# Fitting a minibinder to a strand edge on a thioesterase domain

The site on this thioesterase domain-containing protein posed a mixed chemical problem. A β-strand offered backbone groups that needed hydrogen-bond partners, while the surface around it set aromatic and aliphatic side chains next to acidic ones. An 89-residue minibinder had to suit both. All structures and outcomes here were computed, and none was measured in an experiment.

Target sequence: MRKEKYITDLEQWKKGFTFFHEVKVRFSETDMFGHLNNTVPFAYFEEARIEYFKHLGFMSDWTNPLHDTIPVVADLQCDYLKQIFFDEKLKVYVKAETIGNSSVDIHYMAIDEHGRMGFTGRGTVVQISRHTGKGVAWTEEMKTLFMGEKSLLGK

Starting binder: PPGVFIGIEIRRIRNFDTDDEEYEVVIRVPGDNGNRARFEFRFDDDDDLPDFLRDNFPDEFAEQLADFPGFDAEYVLRIVRAALDISLQ

Modelled complex:
């Protein structure tokens, strides 16, 4: 399925983000033209995704070698909206957009210090068994945590 | 300033013969009429990726990249390798 149009209502989509991870562009991350290397946003997404999962409380189990389930990235997408330069600070926002039985579509939005979008992205994460390689359903607790604080705050 | 709208998508696809995996890489760049041009590369873990991209790099993709110095097939290969290393490990 083609997912390049994962943003249908930009203002509503942006409002769904609450969690972010901050990064600062290093000199080694820029190319010969002074621009952020196009490979680097995937690394920023990984950092932010891991911090997001830590925030949700999932990483202790997934990093435990005795725990049967692990997350696997099935796809990843980045859309570059403007050039990013050395020493810029970015807030990389992360949210769970669509939650399947054993999968979640994670969305990302990188915002610079002036509130401008530098790049966006998405990627599907699947929980699988270490032993079988097959998908393992999210628990109801995990689904609730993915739906986020807005579900809890809406009381 | 050169604003380049580039979209990169990488997918892991299980092929029809079960245990083998294929990968799809989709690259989108600005095209005529504000629509993005879309280029697809599909390969498996047996392919020599540099040779595969060289053999399958479409001429129309090279024409659209002509306005972006330094953004050639080797640069695309570098992006693909880095993305595969990050997302699939």
């Amino acid at each position: 399925m083609r997912k390049e149009k994962y943003i249908t209502d930009l203002e509503q989509w942006k409002k769904g983000f609450t969690f972010f991870h901050e990064v600062k562009v290093r000199f080694s991350e820029t190319d010969m033209f002074g621009h952020l290397n196009n490979t680097v946003p995937f690394a920023y997404f990984e950092e932010a995704r891991i911090e997001y999962f830590k925030h949700l409380g999932f990483m202790s189990d997934w990093t435990n070698p005795l725990h049967d389930t692990i997350p696997v990235v099935a796809d990843l997408q980045c859309d570059y909206l403007k050039q990013i330069f050395f020493d810029e600070k970015l807030k990389v926002y992360v949210k769970a957009e669509t939650i399947g039985n054993s999968s979640v579509d994670i969305h990302y939005m990188a915002i610079d210090e002036h509130g401008r979008m530098g790049f966006t992205g998405r990627g599907t994460v699947v929980q699988i068994s270490r032993h079988t390689g097959k998908g393992v359903a999210w628990t109801e607790e995990m689904k609730t945590l993915f739906m986020g604080e807005k579900s809890l705050l809406g009381k | 300033p050169p604003g380049v709208f580039i979209g990169i998508e990488i997918r892991r696809i299980r092929n029809f013969d079960t245990d083998d995996e294929e990968y799809e890489v989709v690259i989108r760049v600005p095209g005529d009429n504000g629509n993005r041009a879309r280029f697809e590369f599909r390969f498996d873990d047996d392919d020599d990726l540099p040779d595969f991209l060289r053999d399958n790099f479409p001429d129309e993709f090279a024409e659209q990249l002509a306005d972006f110095p330094g953004f050639d097939a080797e640069y695309v290969l570098r992006i693909v390798r880095a993305a595969l290393d990050i997302s699939l490990q």

Initially, the binder's first strand paired with the target's strand from Ala74 to Tyr80. Its third helix lay across target Asn38, Thr39, Phe42 and Glu46, and binder Arg28 and Arg38 formed salt bridges to target Glu4. A script chose the mutations, and each variant was compared with the baseline, the best design up to that point.

## 1. G7K, I8S and A82Q

In the binder's first strand, Gly7 grazed target Cys78 and Asp79, while Ile8 lay against Phe42 and Tyr80 and made a backbone hydrogen bond to Cys78. Helical Ala82 touched target Thr39.

The variant was expected to be a weaker binder and was dropped. It had no reliable docked position. Polar side chains may have suited these close contacts poorly, but no mutation could be singled out.

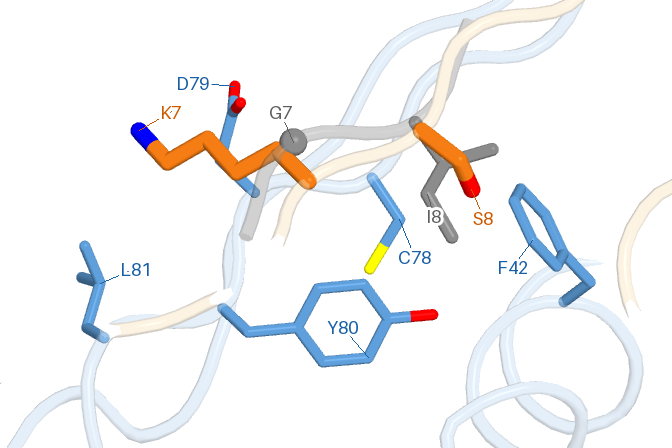
I8S and G7K overlaid on the earlier pose near target Phe42, Cys78 and Tyr80, with old side chains gray, new ones orange and target residues blue. Throughout, dashed lines are the polar contacts of just the one model drawn; some don't hold up in repeat predictions, and the text doesn't count them.

## 2. P1S, F5Y and I86V

Binder Pro1 had no lasting contact, Phe5 rested on target Leu81, and helical Ile86 met target Phe42, Ala43 and Glu46.

Predicted affinity was higher, and this became the baseline. Tyr5 touched target Tyr80, Leu81 and Lys82 and gained a backbone hydrogen bond to Tyr80. Val86 kept Phe42 and Glu46, while Ser1 stayed free. Longer strand pairing was a plausible cause, though not an isolated one.

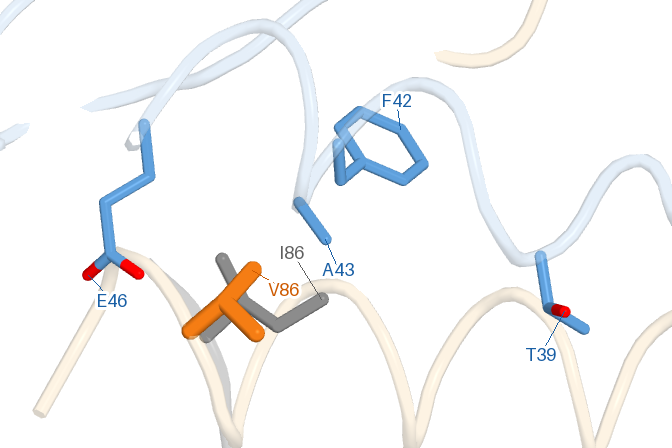
I86V beside target Phe42, Ala43 and Glu46.

## 3. E9A

Binder Glu9, in the pairing strand, touched target Gln77 and Glu4, bringing two negative charges together.

This mutation was predicted to be advantageous and was kept. Ala9 contacted target Met1 and Gln77. Removing a carboxylate probably relieved repulsion from Glu4.

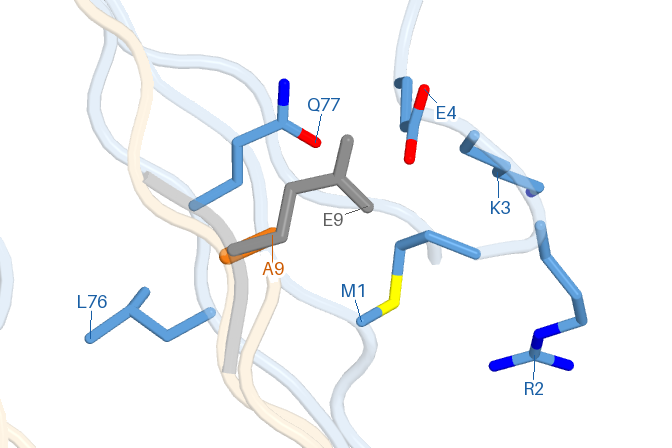
E9A near target Met1, Glu4 and Gln77.

## 4. I6M, Y75E and S87L

Binder Ile6 paired with and leaned on target Tyr80. In the third helix, Tyr75 lay against target Asn38 and hydrogen-bonded to its backbone, while Ser87 touched Leu76.

The result was expected to be a stronger binder and replaced the baseline. Met6 preserved the Tyr80 contacts, Glu75 hydrogen-bonded to Asn38, and Leu87 spread across target Val73, Asp75 and Leu76. Among other shifts, binder Arg12 gained a hydrogen bond to the Val73 backbone. Leucine's cover of a largely nonpolar patch may have helped, although the three mutations shared the credit.

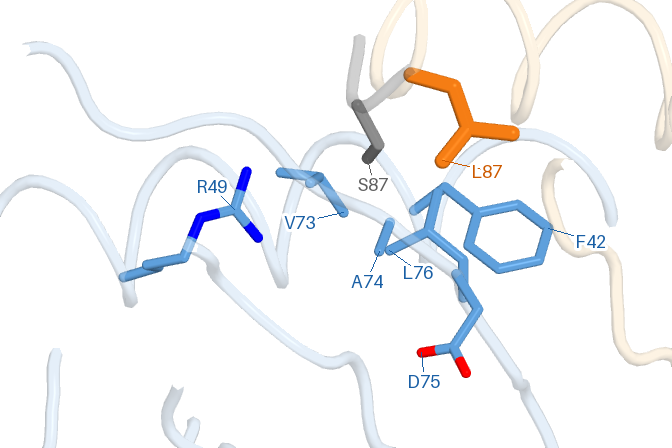
S87L beside target Val73, Asp75 and Leu76.

## 5. I8M, A9L and R78W

Binder Ile8 contacted target Phe42 and paired with Cys78, Ala9 touched Gln77, and helical Arg78 only brushed Thr39.

The set was predicted to be tolerated, without displacing the baseline. Met8 kept the backbone bond but lost Phe42, Leu9 added target Asp75, and Trp78 remained peripheral. Small gains and losses may have cancelled.

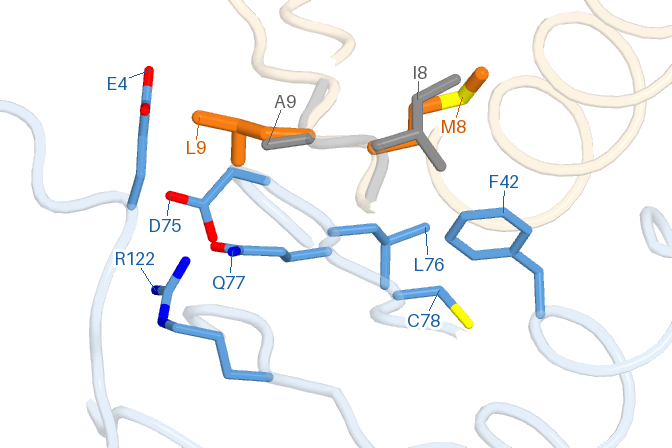
I8M and A9L near target Phe42, Asp75, Gln77 and Cys78.

## 6. Y5M, I10N and E75T

Binder Tyr5 paired with target Tyr80 and also touched Leu81 and Lys82. Ile10 paired with target Leu76, and Glu75 hydrogen-bonded to Asn38.

Predicted affinity was far lower, so the baseline stood. No dependable complex emerged. Asparagine generally favors strands less than isoleucine does and might have unsettled the pairing, but either other mutation could have contributed.

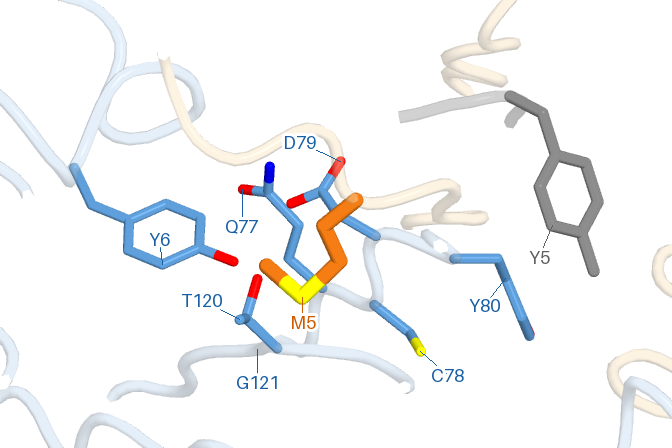
Y5M superimposed on the earlier pose near target Asp79 and Tyr80.

## 7. E40L

Binder Glu40, in the third strand, had no persistent contact with the target.

Even alone, this mutation was predicted to be severely damaging, and it was discarded. Leu40 made no contact either, yet binder Arg12 lost its bond to target Val73, and binder Val86 lost Phe42 and Glu46. This suggested an indirect effect on the binder's shape or placement, whose cause the contacts did not reveal.

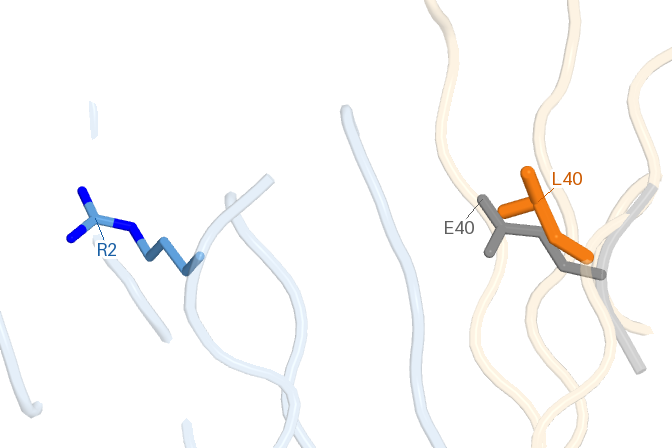
E40L with target Arg2.

## 8. A9R and R28K

Binder Ala9 touched target Gln77, and Arg28, in the second strand, formed a salt bridge with Asp79.

Predicted affinity was essentially unchanged, and the baseline remained. Arg9 bridged to target Glu4 and Asp75 but approached the positive Arg122. Lys28 lost Asp79 and only skimmed Glu4. The new ion pairs were perhaps offset by that loss and by repulsion.

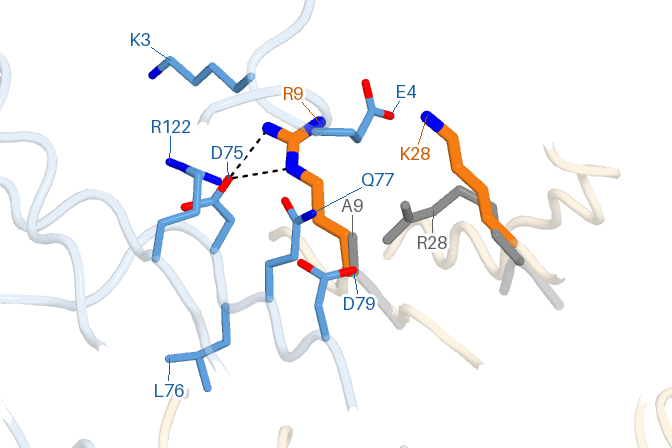
A9R and R28K among target Glu4, Asp75, Asp79 and Arg122.

## 9. I8W, F71Q and A82H

Binder Ile8 met target Phe42 and Cys78, loop residue Phe71 grazed Asn38, and Ala82 sat against Thr39.

This variant was expected to be a much weaker binder and was set aside. Its placement on the target was uncertain. Rings at binder positions 8 and 82 may have crowded the interface, while losing Phe71 could have disturbed the fold.

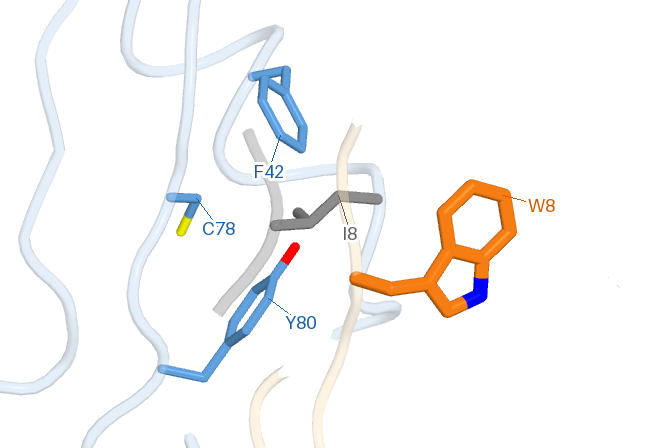
I8W near target Phe42, Cys78 and Tyr80.

## 10. V4I and V86R

Binder Val4, just before the first strand, touched target Asp79 and Leu81. Val86 contacted target Phe42, Glu46 and Leu76.

Both mutations together were predicted to be tolerated but were not adopted. Ile4 kept the same partners. Arg86 retained the valine's contacts and added target Ala43 and a salt bridge to Glu46, while binder Val26 lost Glu4 and Ile79 lost Phe42. Arginine's hydrocarbon stem apparently could substitute for a nonpolar side chain here.

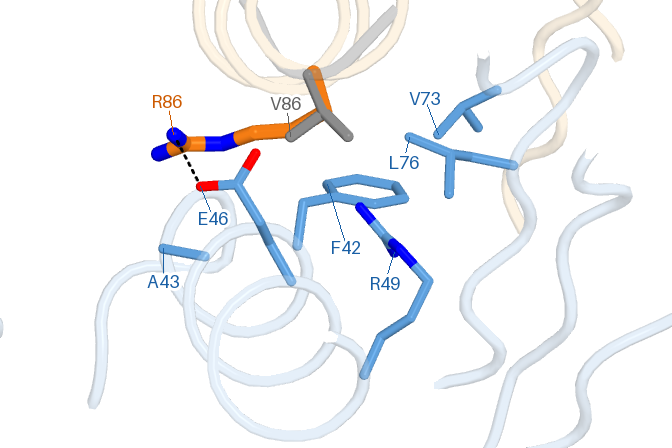
V86R beside target Phe42, Ala43, Glu46 and Leu76.

## 11. G3L and I10Y

Binder Gly3, in the opening loop, lightly touched target Tyr80 and Leu81. Ile10 was backbone-bonded to target Leu76.

Predicted affinity fell sharply, and neither mutation was retained. Leu3 had no stable contact. Tyr10 kept the backbone bond and reached target Met1 and Asp75, but the binder sat differently. Accommodating the ring, or losing glycine's flexibility, may have forced that shift.

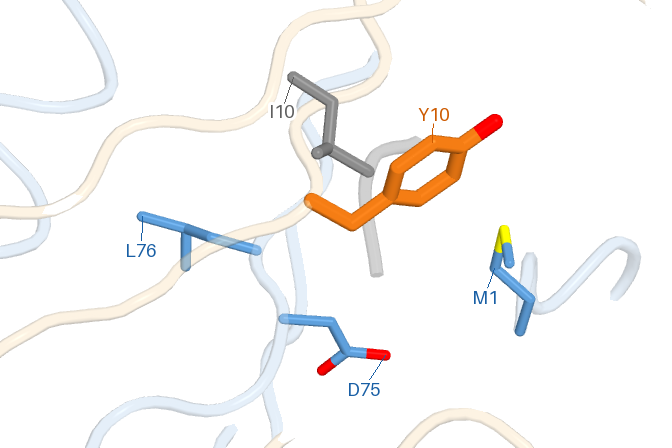
I10Y near target Met1, Asp75 and Leu76.

## 12. I8V, R28K and R38E

Binder Ile8 contacted target Phe42 and Cys78, and Arg28 bridged to Asp79. Arg38, in the third strand, bridged to target Glu4 while lying near the like-charged Arg2.

The combination was predicted to be damaging, leaving the baseline in place. Val8 preserved both contacts, Lys28 switched to Glu4, and Glu38 disengaged. Reversing a charge near the target's acidic Glu4 was a likely cost, though it was not tested alone.

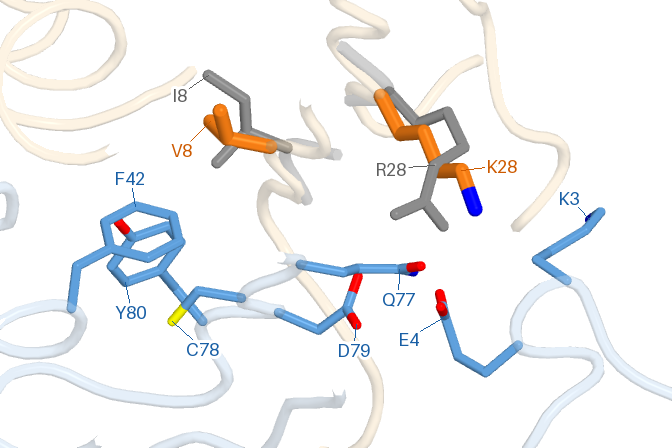
I8V and R28K near target Glu4, Phe42, Cys78 and Asp79.

## 13. R28K, E40A and A83G

Binder Arg28 bridged to target Asp79, Glu40 had no regular partner, and helical Ala83 rested on target Phe42.

A weaker binder was expected, so this variant was passed over. Lys28 kept Asp79 and bonded to the Glu4 backbone, and Ala40 remained uninvolved. Gly83 hardly reached Phe42, which also lost binder Ile8 and Val86. Glycine may have loosened the helix, and removing Glu40 was again suspect.

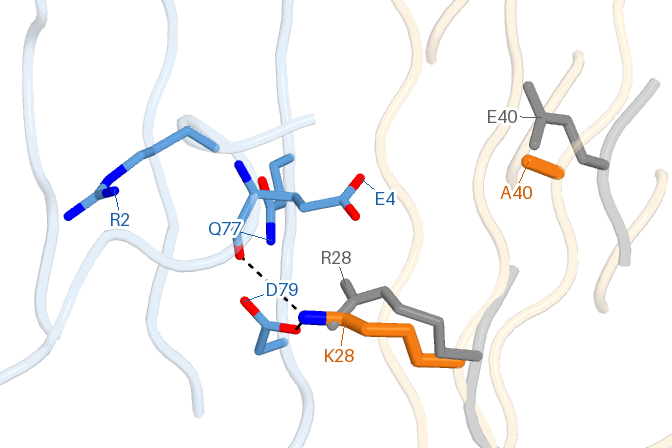
R28K and E40A with target Arg2, Glu4 and Asp79.

## 14. P30V and D45A

Neither binder Pro30, in the second strand, nor Asp45, in a loop, consistently touched the target.

Predicted affinity was much lower, and the baseline held. The complex could not be modelled with confidence. Direct contacts offered no explanation, though these residues might have supported the binder's fold.

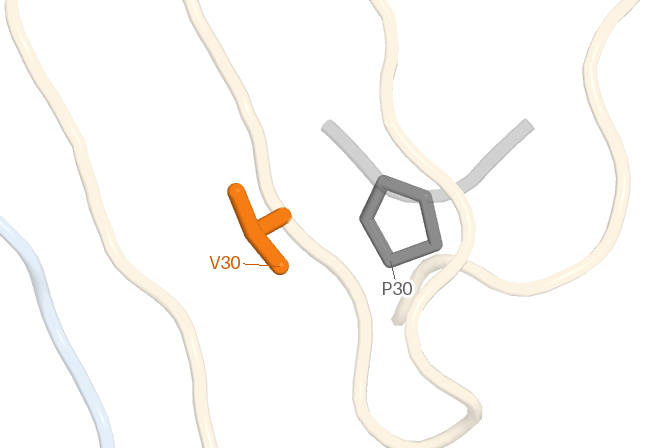
P30V laid onto the earlier pose, with no target residue close enough to draw.

## 15. R28V and A83L

Binder Arg28 formed its salt bridge with target Asp79, and Ala83 faced Phe42.

The pair was predicted to be highly damaging and was rejected. No convincing binding arrangement was found. Valine could not form the salt bridge, and leucine may have been too large for the space beside Phe42.

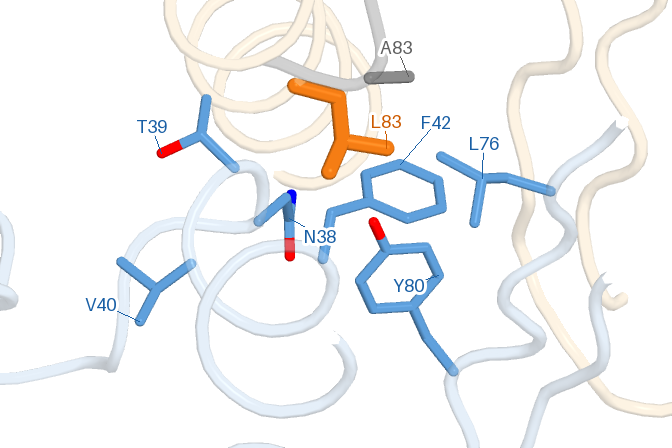
A83L overlaid on the earlier pose near target Thr39, Phe42 and Leu76.

## 16. I10V, E24L and L87A

Binder Ile10 paired with target Leu76, Glu24 in the second strand had no steady partner, and Leu87 covered target Val73, Asp75 and Leu76.

Predicted affinity dropped, and the baseline was unchanged. Val10 still paired and Leu24 made no contact, but Ala87 only grazed Val73 and Leu76. Binder Arg12 also lost its Val73 bond. Uncovering this patch probably contributed, consistent with the earlier gain when leucine arrived.

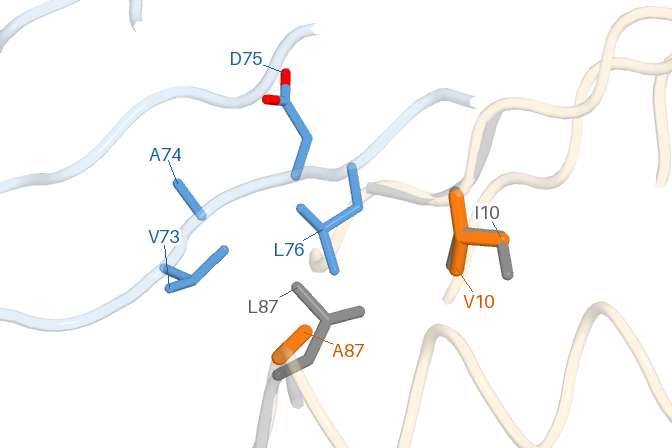
L87A and I10V beside target Val73, Asp75 and Leu76.

## 17. I8V and D46S

Binder Ile8 touched target Phe42 and paired with Cys78. Asp46, in the binder's first helix, made no sustained contact.

These mutations were predicted to be advantageous and formed the new baseline. Val8 kept the same contacts, and Ser46 made none. Binder Leu87 gained target Ala74, while Val26 lost Glu4 and Ile79 lost Phe42. The contacts did not clearly explain the gain. Since I8V had also appeared in variant 12, its companions evidently mattered.

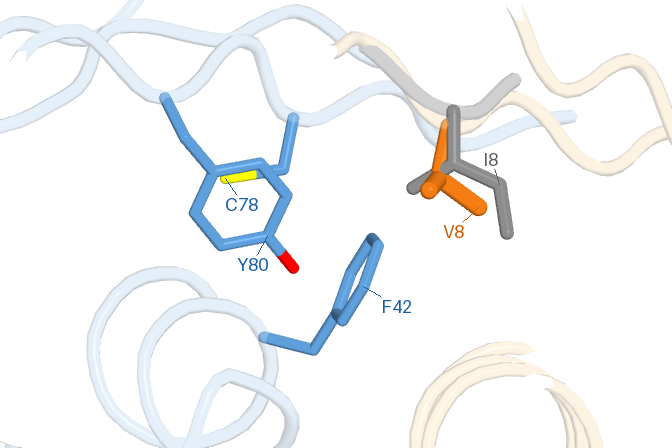
I8V beside target Phe42, Cys78 and Tyr80.

## 18. I10L, E63A and Q89N

Binder Ile10 paired with target Leu76, Glu63 in the second helix had no lasting contact, and terminal Gln89 brushed target Glu46 and Arg49.

The variant was expected to bind about equally well and was not carried forward. Leu10 maintained the pairing, Ala63 stayed uninvolved, and Asn89 hydrogen-bonded to Glu46. A bond at an exposed chain end probably offered little over hydration.

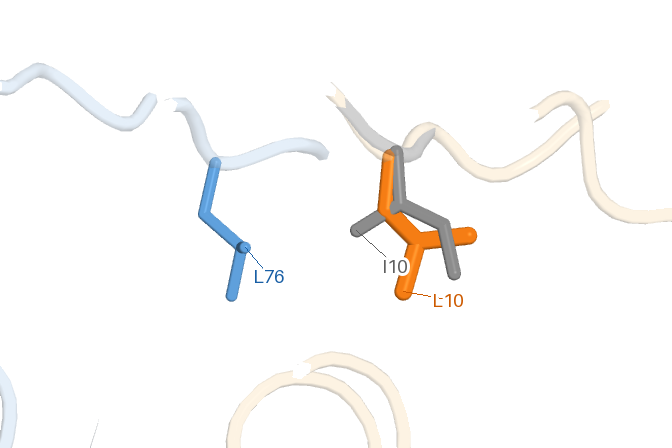
I10L beside target Leu76.

## What the predictions favor

Variant 17 was the best overall, with a confidently modelled interface and far higher predicted affinity than the start. It carried P1S, F5Y, I6M, I8V, E9A, D46S, Y75E, I86V and S87L.

Final binder: SPGVYMGVAIRRIRNFDTDDEEYEVVIRVPGDNGNRARFEFRFDDSDDLPDFLRDNFPDEFAEQLADFPGFDAEEVLRIVRAALDVLLQ

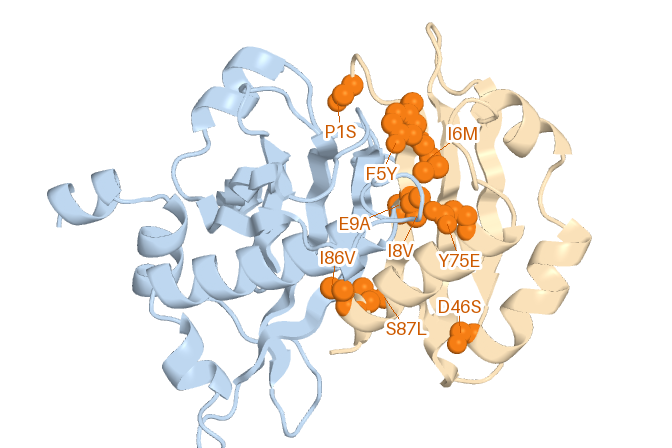
The final complex, with the target pale blue, the binder pale orange and side chains that differ from the start as orange spheres.

The predictions favored a binder strand, spanning positions 5 to 12, paired with the backbone of target Ala74, Leu76, Cys78 and Tyr80. Tyrosine suited binder position 5, and moderate aliphatic side chains suited 8 and 10. Position 9 accepted neutral or positive residues and was better without an acid beside target Glu4.

On the binder's helix, they favored alanine at 82 and 83 against target Thr39 and Phe42, leucine at 87 over Val73 and Leu76, and a hydrogen-bond partner at 75 for Asn38. Position 86 accepted valine or arginine. Arginines at binder positions 28 and 38 complemented target Glu4 and Asp79.

The changes to avoid, mostly inferred from combined mutations, were rings or small polar residues at binder positions 8 and 10, extra bulk at 82 or 83, glycine at 83, and loss of positive charge at 28 or 38. The predictions also favored keeping binder Glu40 and, less certainly, Pro30 and Asp45, even though none had a steady contact with the target.